# A helical minibinder against a Campylobacter AAA family ATPase

The starting design was a 72-residue minibinder with two helices lying against an AAA family ATPase from Campylobacter helveticus, or possibly one domain of it.

Target sequence: MIFIIGGESHTGKSLLAQNLLRKTSFPYLSLDLIKMGFVKLKNPPFKVDEDEKIANFFAPFLNNFIQSALENQQNYIIEGVYLRPKKLQKWLKNDECKILFFYFFLRRILNKIMR

Starting design: MNIYALKSKEDREEFVRLLKEVEKKMANFFPEGKSEEVINKAFSLYNAFVRAAQEDMEEALKILRELYKLLS

The binder's N-terminal loop rested on target Y103, K112 and I113. Helix 1 ran past target F102 and Y103 toward N19, L20 and K23. Helix 2 covered the target strand from K98 to F101 and the helical residues P85, Q89 and L92, making several hydrogen bonds to backbone.

Every structure, gain, loss and neutral effect described here was a computational estimate, with nothing measured. Each design was built from the best design so far and compared with it.

## Against the target's strands

The mutation E23->Q in helix 1 improved predicted binding and was kept. Glutamine preserved the hydrogen bond to the backbone of target Y103 and the packing on F102, while binder L19 picked up contact with Y103. A neutral amide may suit this aromatic patch because it is less costly to bury than a carboxylate.

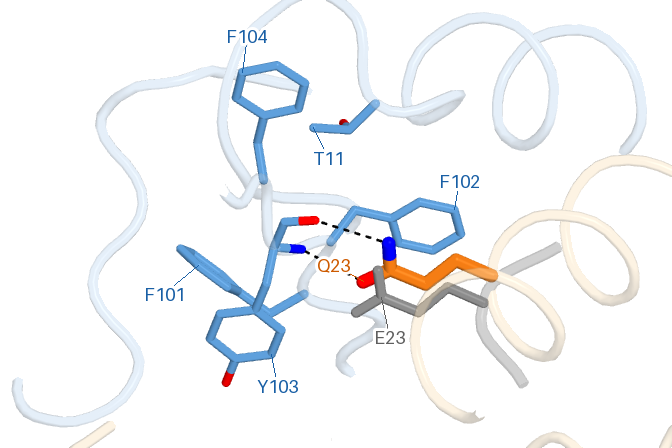
Binder E23->Q near target F102 and Y103, with the old side chain gray, the new one orange and target residues blue. Dashes in these pictures mark polar contacts in a single prediction; only those that persist from model to model count as bonds in the text.

With Q23->N, predicted affinity was lower, and glutamine stayed. Asparagine still touched target F102 but lost the hydrogen bond to Y103. It carries the same amide on a chain one carbon shorter, so reach probably mattered.

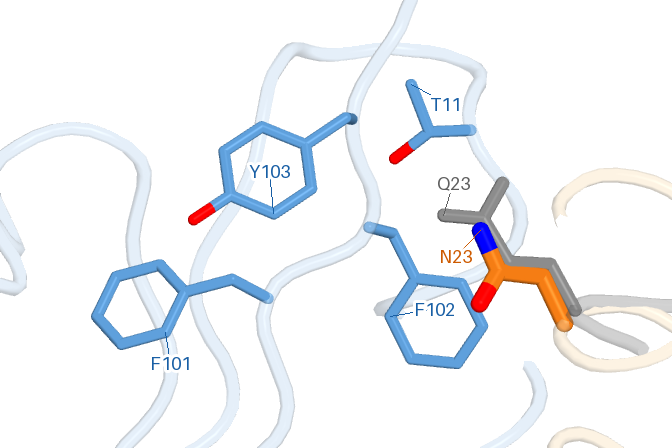
Binder Q23->N beside target F102 and Y103.

In helix 2, F43->T was predicted to bind far worse and was discarded. Phenylalanine had nestled among target F3, L20, K98 and L100, whereas the threonine design could not be placed reliably on the target. A small polar side chain presumably left this mostly hydrophobic site unfilled.

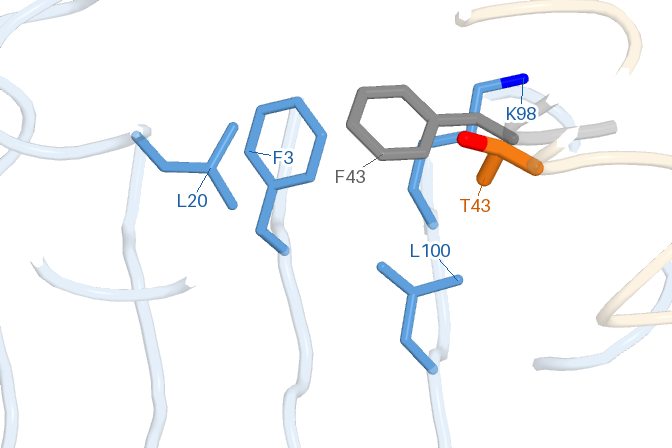
Binder F43->T among target F3, L20, K98 and L100.

## Along helix 2

The design carrying Q54->L outperformed the best design so far in silico and replaced it. Glutamine had by then only grazed target P85, K86 and Y103. Leucine settled against P85 and K86, where the proline ring and the lysine's carbon chain offer plausible nonpolar partners.

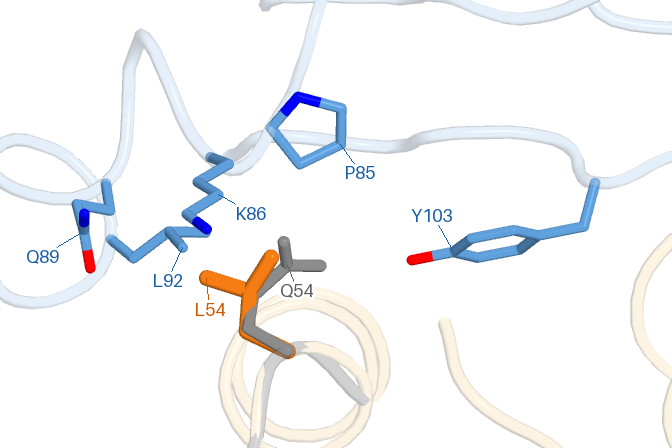
Binder Q54->L near target P85, K86 and Q89.

Made together, Y46->S and V50->L were predicted to stabilize the complex, and both were carried forward. Tyrosine had lain on target L100 and F101, hydrogen bonding to the F101 backbone; serine bonded to the backbone of I99 instead. Leucine kept valine's contacts with target L92, I99 and F101 but not P85. Shrinking one residue while enlarging its neighbor a turn away may have seated the helix better, though this design could not separate their effects.

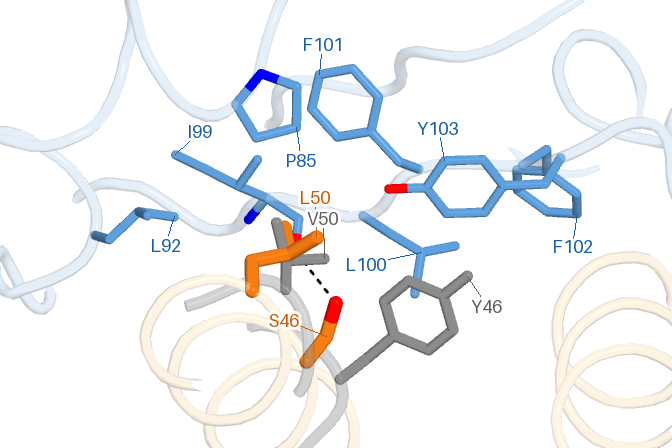
Binder Y46->S and V50->L near target L92, I99, L100 and F101.

Predicted binding was greatly reduced by F43->Y, so phenylalanine remained. Tyrosine retained target F3, K98 and L100 but lost I5 and L20, and binder Y4 lost its backbone hydrogen bonds to the target. The added hydroxyl was probably hard to accommodate in this greasy site. Together with the threonine result, this suggested a need for both bulk and nonpolar character.

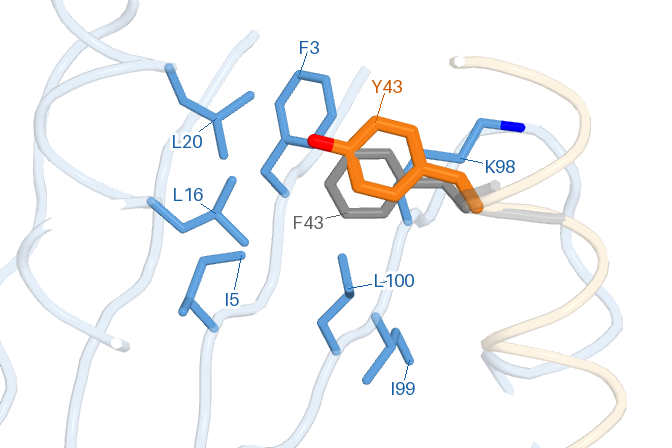
Binder F43->Y among target F3, I5, L20, K98 and L100.

## Along helix 1

The charge reversal K20->E was predicted to bind better and was adopted. Lysine had leaned on target F105, while glutamate made no lasting contact, so the contacts did not explain the gain. Removing a positive charge near target R107 may have eased repulsion.

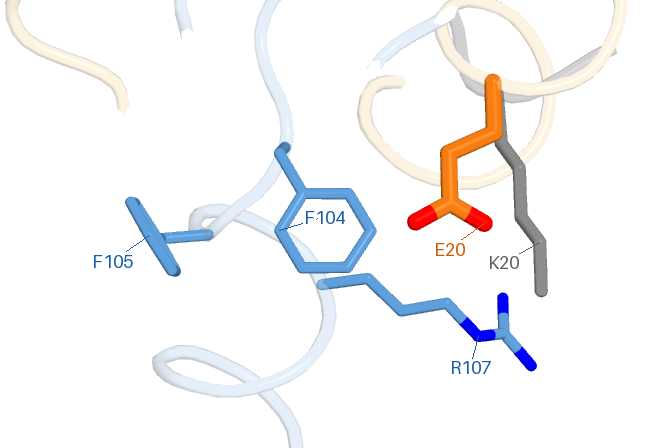
Binder K20->E near target F105 and R107.

L19->A underperformed by a wide margin in silico and was dropped. Leucine had rested against target Y103, but alanine merely brushed L106. Hydrogen bonds from binder K9 and A27 also disappeared, suggesting that the leucine helped hold the whole helix in position.

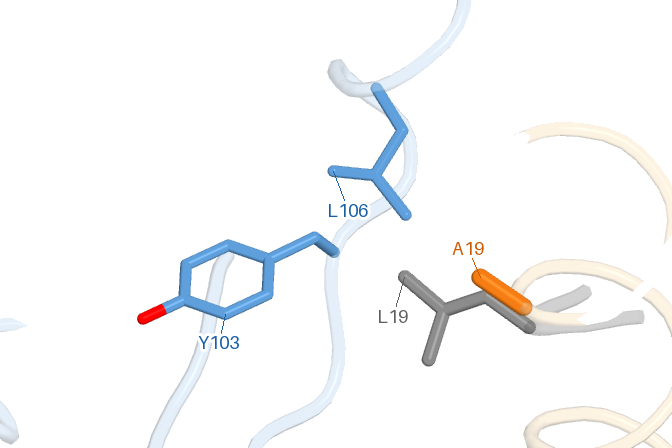
Binder L19->A near target Y103 and L106.

N28->A left predicted binding essentially unchanged and was not kept. Asparagine had hardly reached target L15, and alanine had no consistent partner, as expected of a position at the fringe of the interface.

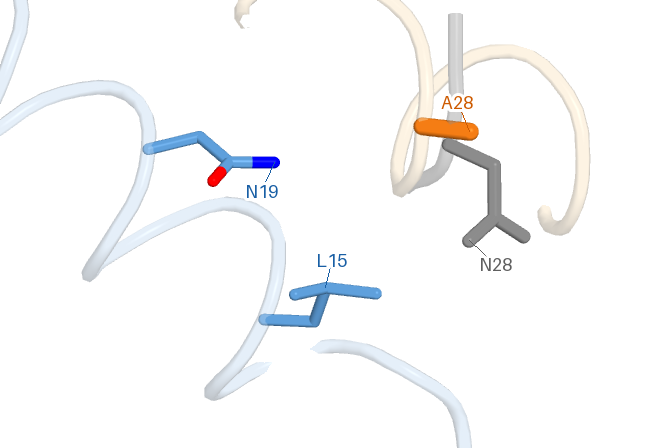
Binder N28->A near target L15 and N19.

## The target backbone beneath helix 2

N47->I was predicted to destabilize the complex severely and was set aside. Asparagine had hydrogen bonded to the backbone of target C97 and I99; with isoleucine, no dependable binding arrangement emerged. A hydrocarbon side chain cannot satisfy those backbone groups, which likely outweighed any benefit from the hydrophobic surroundings.

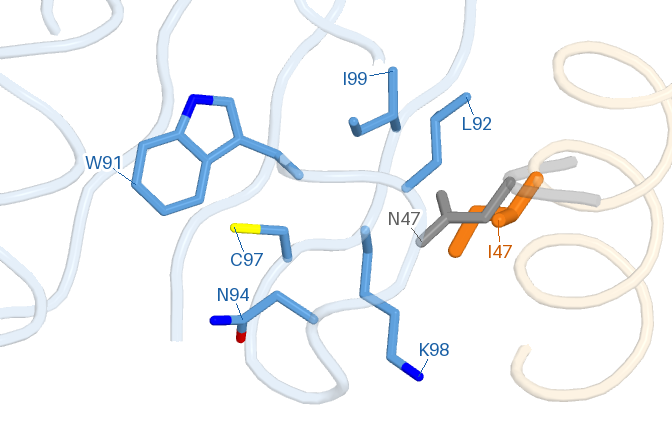
Binder N47->I beside target C97, K98 and I99.

Predicted affinity was about the same with R51->L, and arginine was retained. Leucine gave up the hydrogen bond to the backbone of target L92 but still contacted L92 and K93, and added Q89. Binder N47 gained a bond to L92, perhaps compensating.

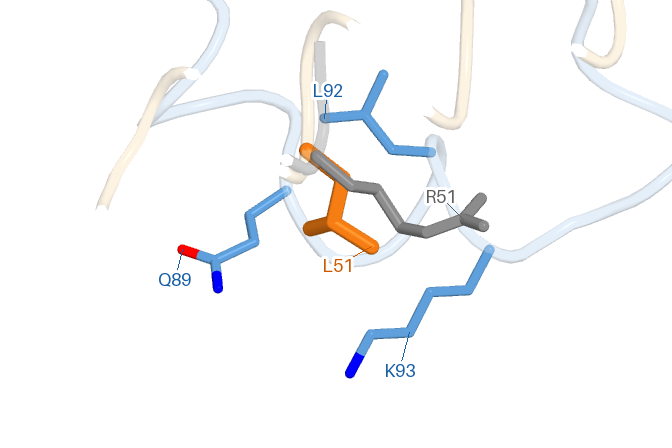
Binder R51->L near target Q89, L92 and K93.

## The flanks of helix 1

E13->Q made little difference to predicted binding and was not adopted. Glutamine lay more firmly on target M114 than glutamate had, but this contact near the end of the target chain apparently counted for little.

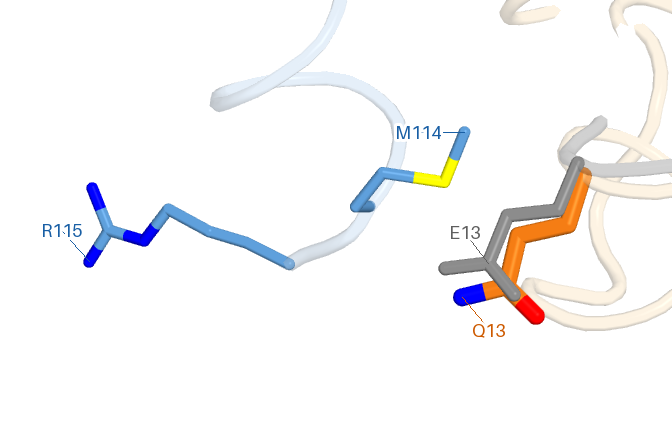
Binder E13->Q near target M114 and R115.

F30->I raised predicted affinity and became part of the best design so far. Isoleucine kept phenylalanine's contacts with target N19 and L20 and added K23, which also formed a salt bridge with binder E36. The smaller branched side chain may have fitted this target helix more closely and let the charges pair.

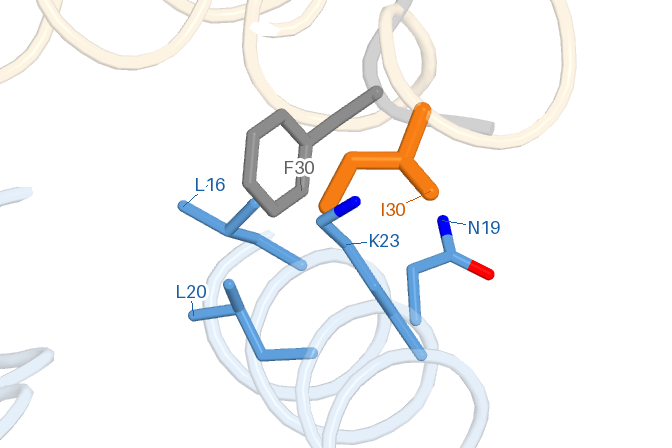
Binder F30->I against target N19, L20 and K23.

The A27->Y design was predicted to bind much worse, and alanine stayed. Tyrosine kept the contacts with target G12 and F102 and the backbone hydrogen bond to N19, even adding a bond to the T11 backbone. These contacts did not account for the loss, although a large ring may have strained a close approach.

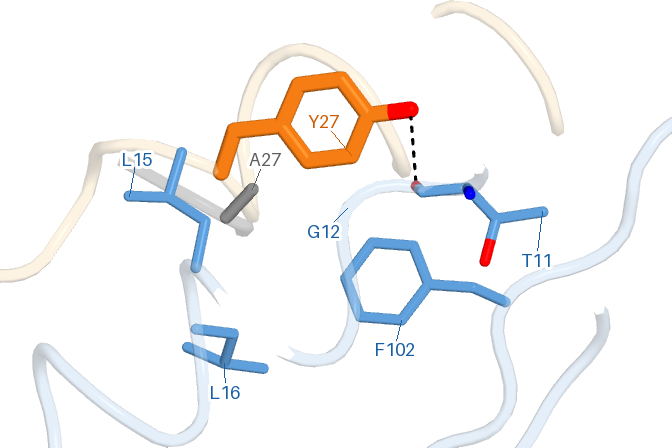
Binder A27->Y near target T11, G12 and F102.

With E20->Q, predicted binding held steady, so glutamate remained. Both side chains only skimmed target F105. The earlier gain here therefore seemed to come from removing lysine more than from adding a negative charge.

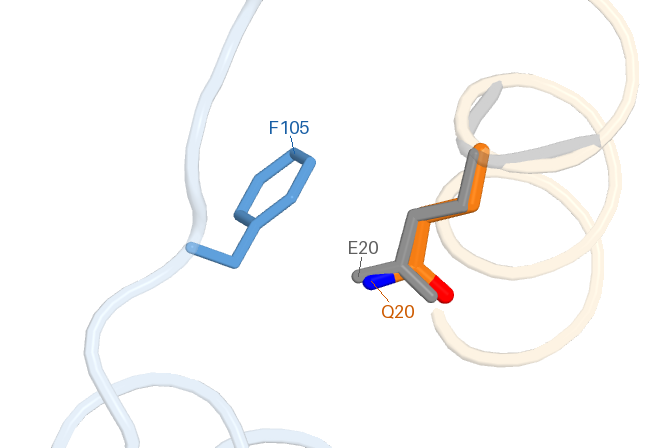
Binder E20->Q beside target F105.

## Helix 2 and the N-terminal loop

L54->E performed about equally in silico and was not carried forward. Glutamate lost leucine's contacts with target P85 and Q89 but stayed against K86. Proximity to that positive charge may have offset the lost packing, so a hydrophobic residue was not the only workable choice.

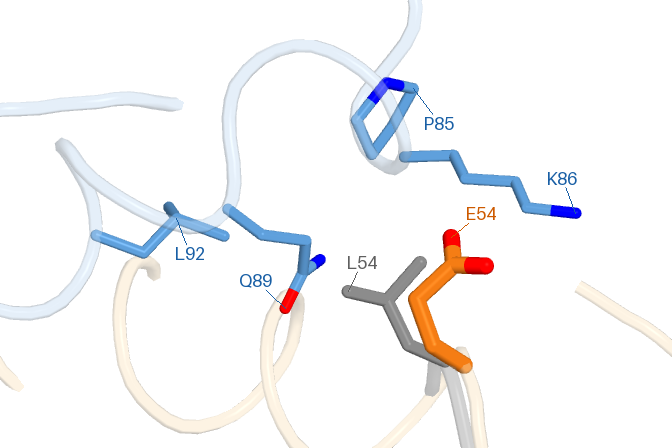
Binder L54->E near target P85, K86 and Q89.

The reversion S46->Y sharply reduced predicted binding, and serine was kept. Tyrosine traded the hydrogen bond to target I99 for one to F101 and spread over L100, F101 and F102. Meanwhile, binder N47 lost its bond to target C97, and binder L54 lost contact with P85. The ring may have displaced the helix. This isolated serine's advantage, at least with leucine at binder position 50.

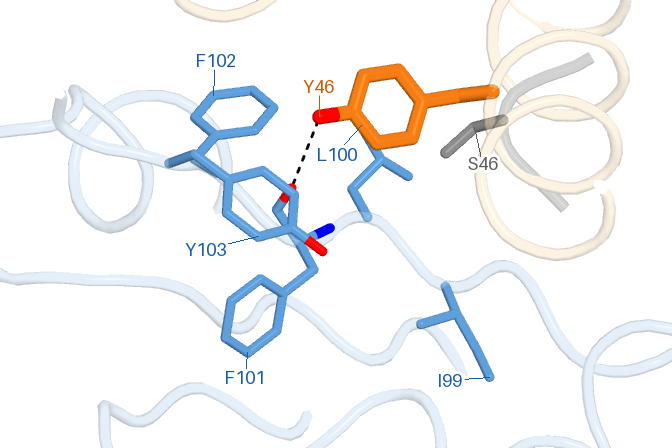
Binder S46->Y beside target I99, L100, F101 and F102.

Combining M1->F and Y4->N gave far lower predicted affinity, and neither was kept. Phenylalanine touched target Y103 as methionine had, while asparagine scarcely reached I113, where tyrosine had covered both K112 and I113. That lost packing was a plausible cause, but neither mutation was tested alone.

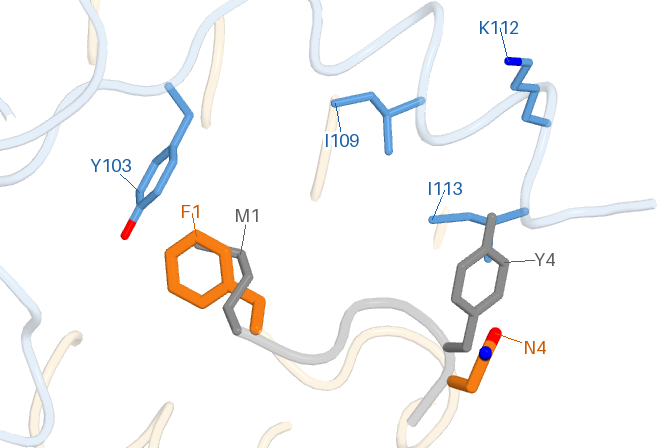
Binder M1->F and Y4->N near target Y103, K112 and I113.

## What this target wants

The best design overall carried K20->E, E23->Q, F30->I, Y46->S, V50->L and Q54->L. It was predicted to bind far better than the start, with a confidently modelled interface.

Best design: MNIYALKSKEDREEFVRLLEEVQKKMANFIPEGKSEEVINKAFSLSNAFLRAALEDMEEALKILRELYKLLS

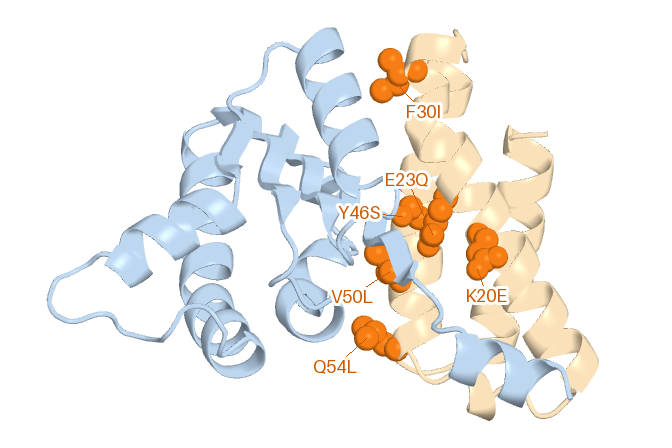
The whole final complex, with the target pale blue, the binder pale orange and side chains that differ from the start as orange spheres.

The predictions favored hydrophobic anchors of the right size: binder F43 among target F3, I5 and L20, binder L19 on target Y103 and F105, and binder I30 against target N19, L20 and K23. Binder L50 covered target L92, I99 and F101, and binder Y4 covered target K112 and I113, though their individual contributions were not isolated.

Between these anchors, the predictions favored neutral polar side chains that reached the target's backbone: binder Q23 for target Y103, binder S46 for target I99, and binder N47 for target C97 and I99. Binder positions 13, 28 and 51 tolerated the mutations tried, position 54 accepted leucine or glutamate, and position 20 accepted glutamate or glutamine.

The predictions argued against lysine at binder position 20, shortening 19 or 23, threonine or tyrosine at 43, and isoleucine at 47. They also favored keeping positions 27 and 46 small, since tyrosine at either added contacts yet greatly weakened predicted binding.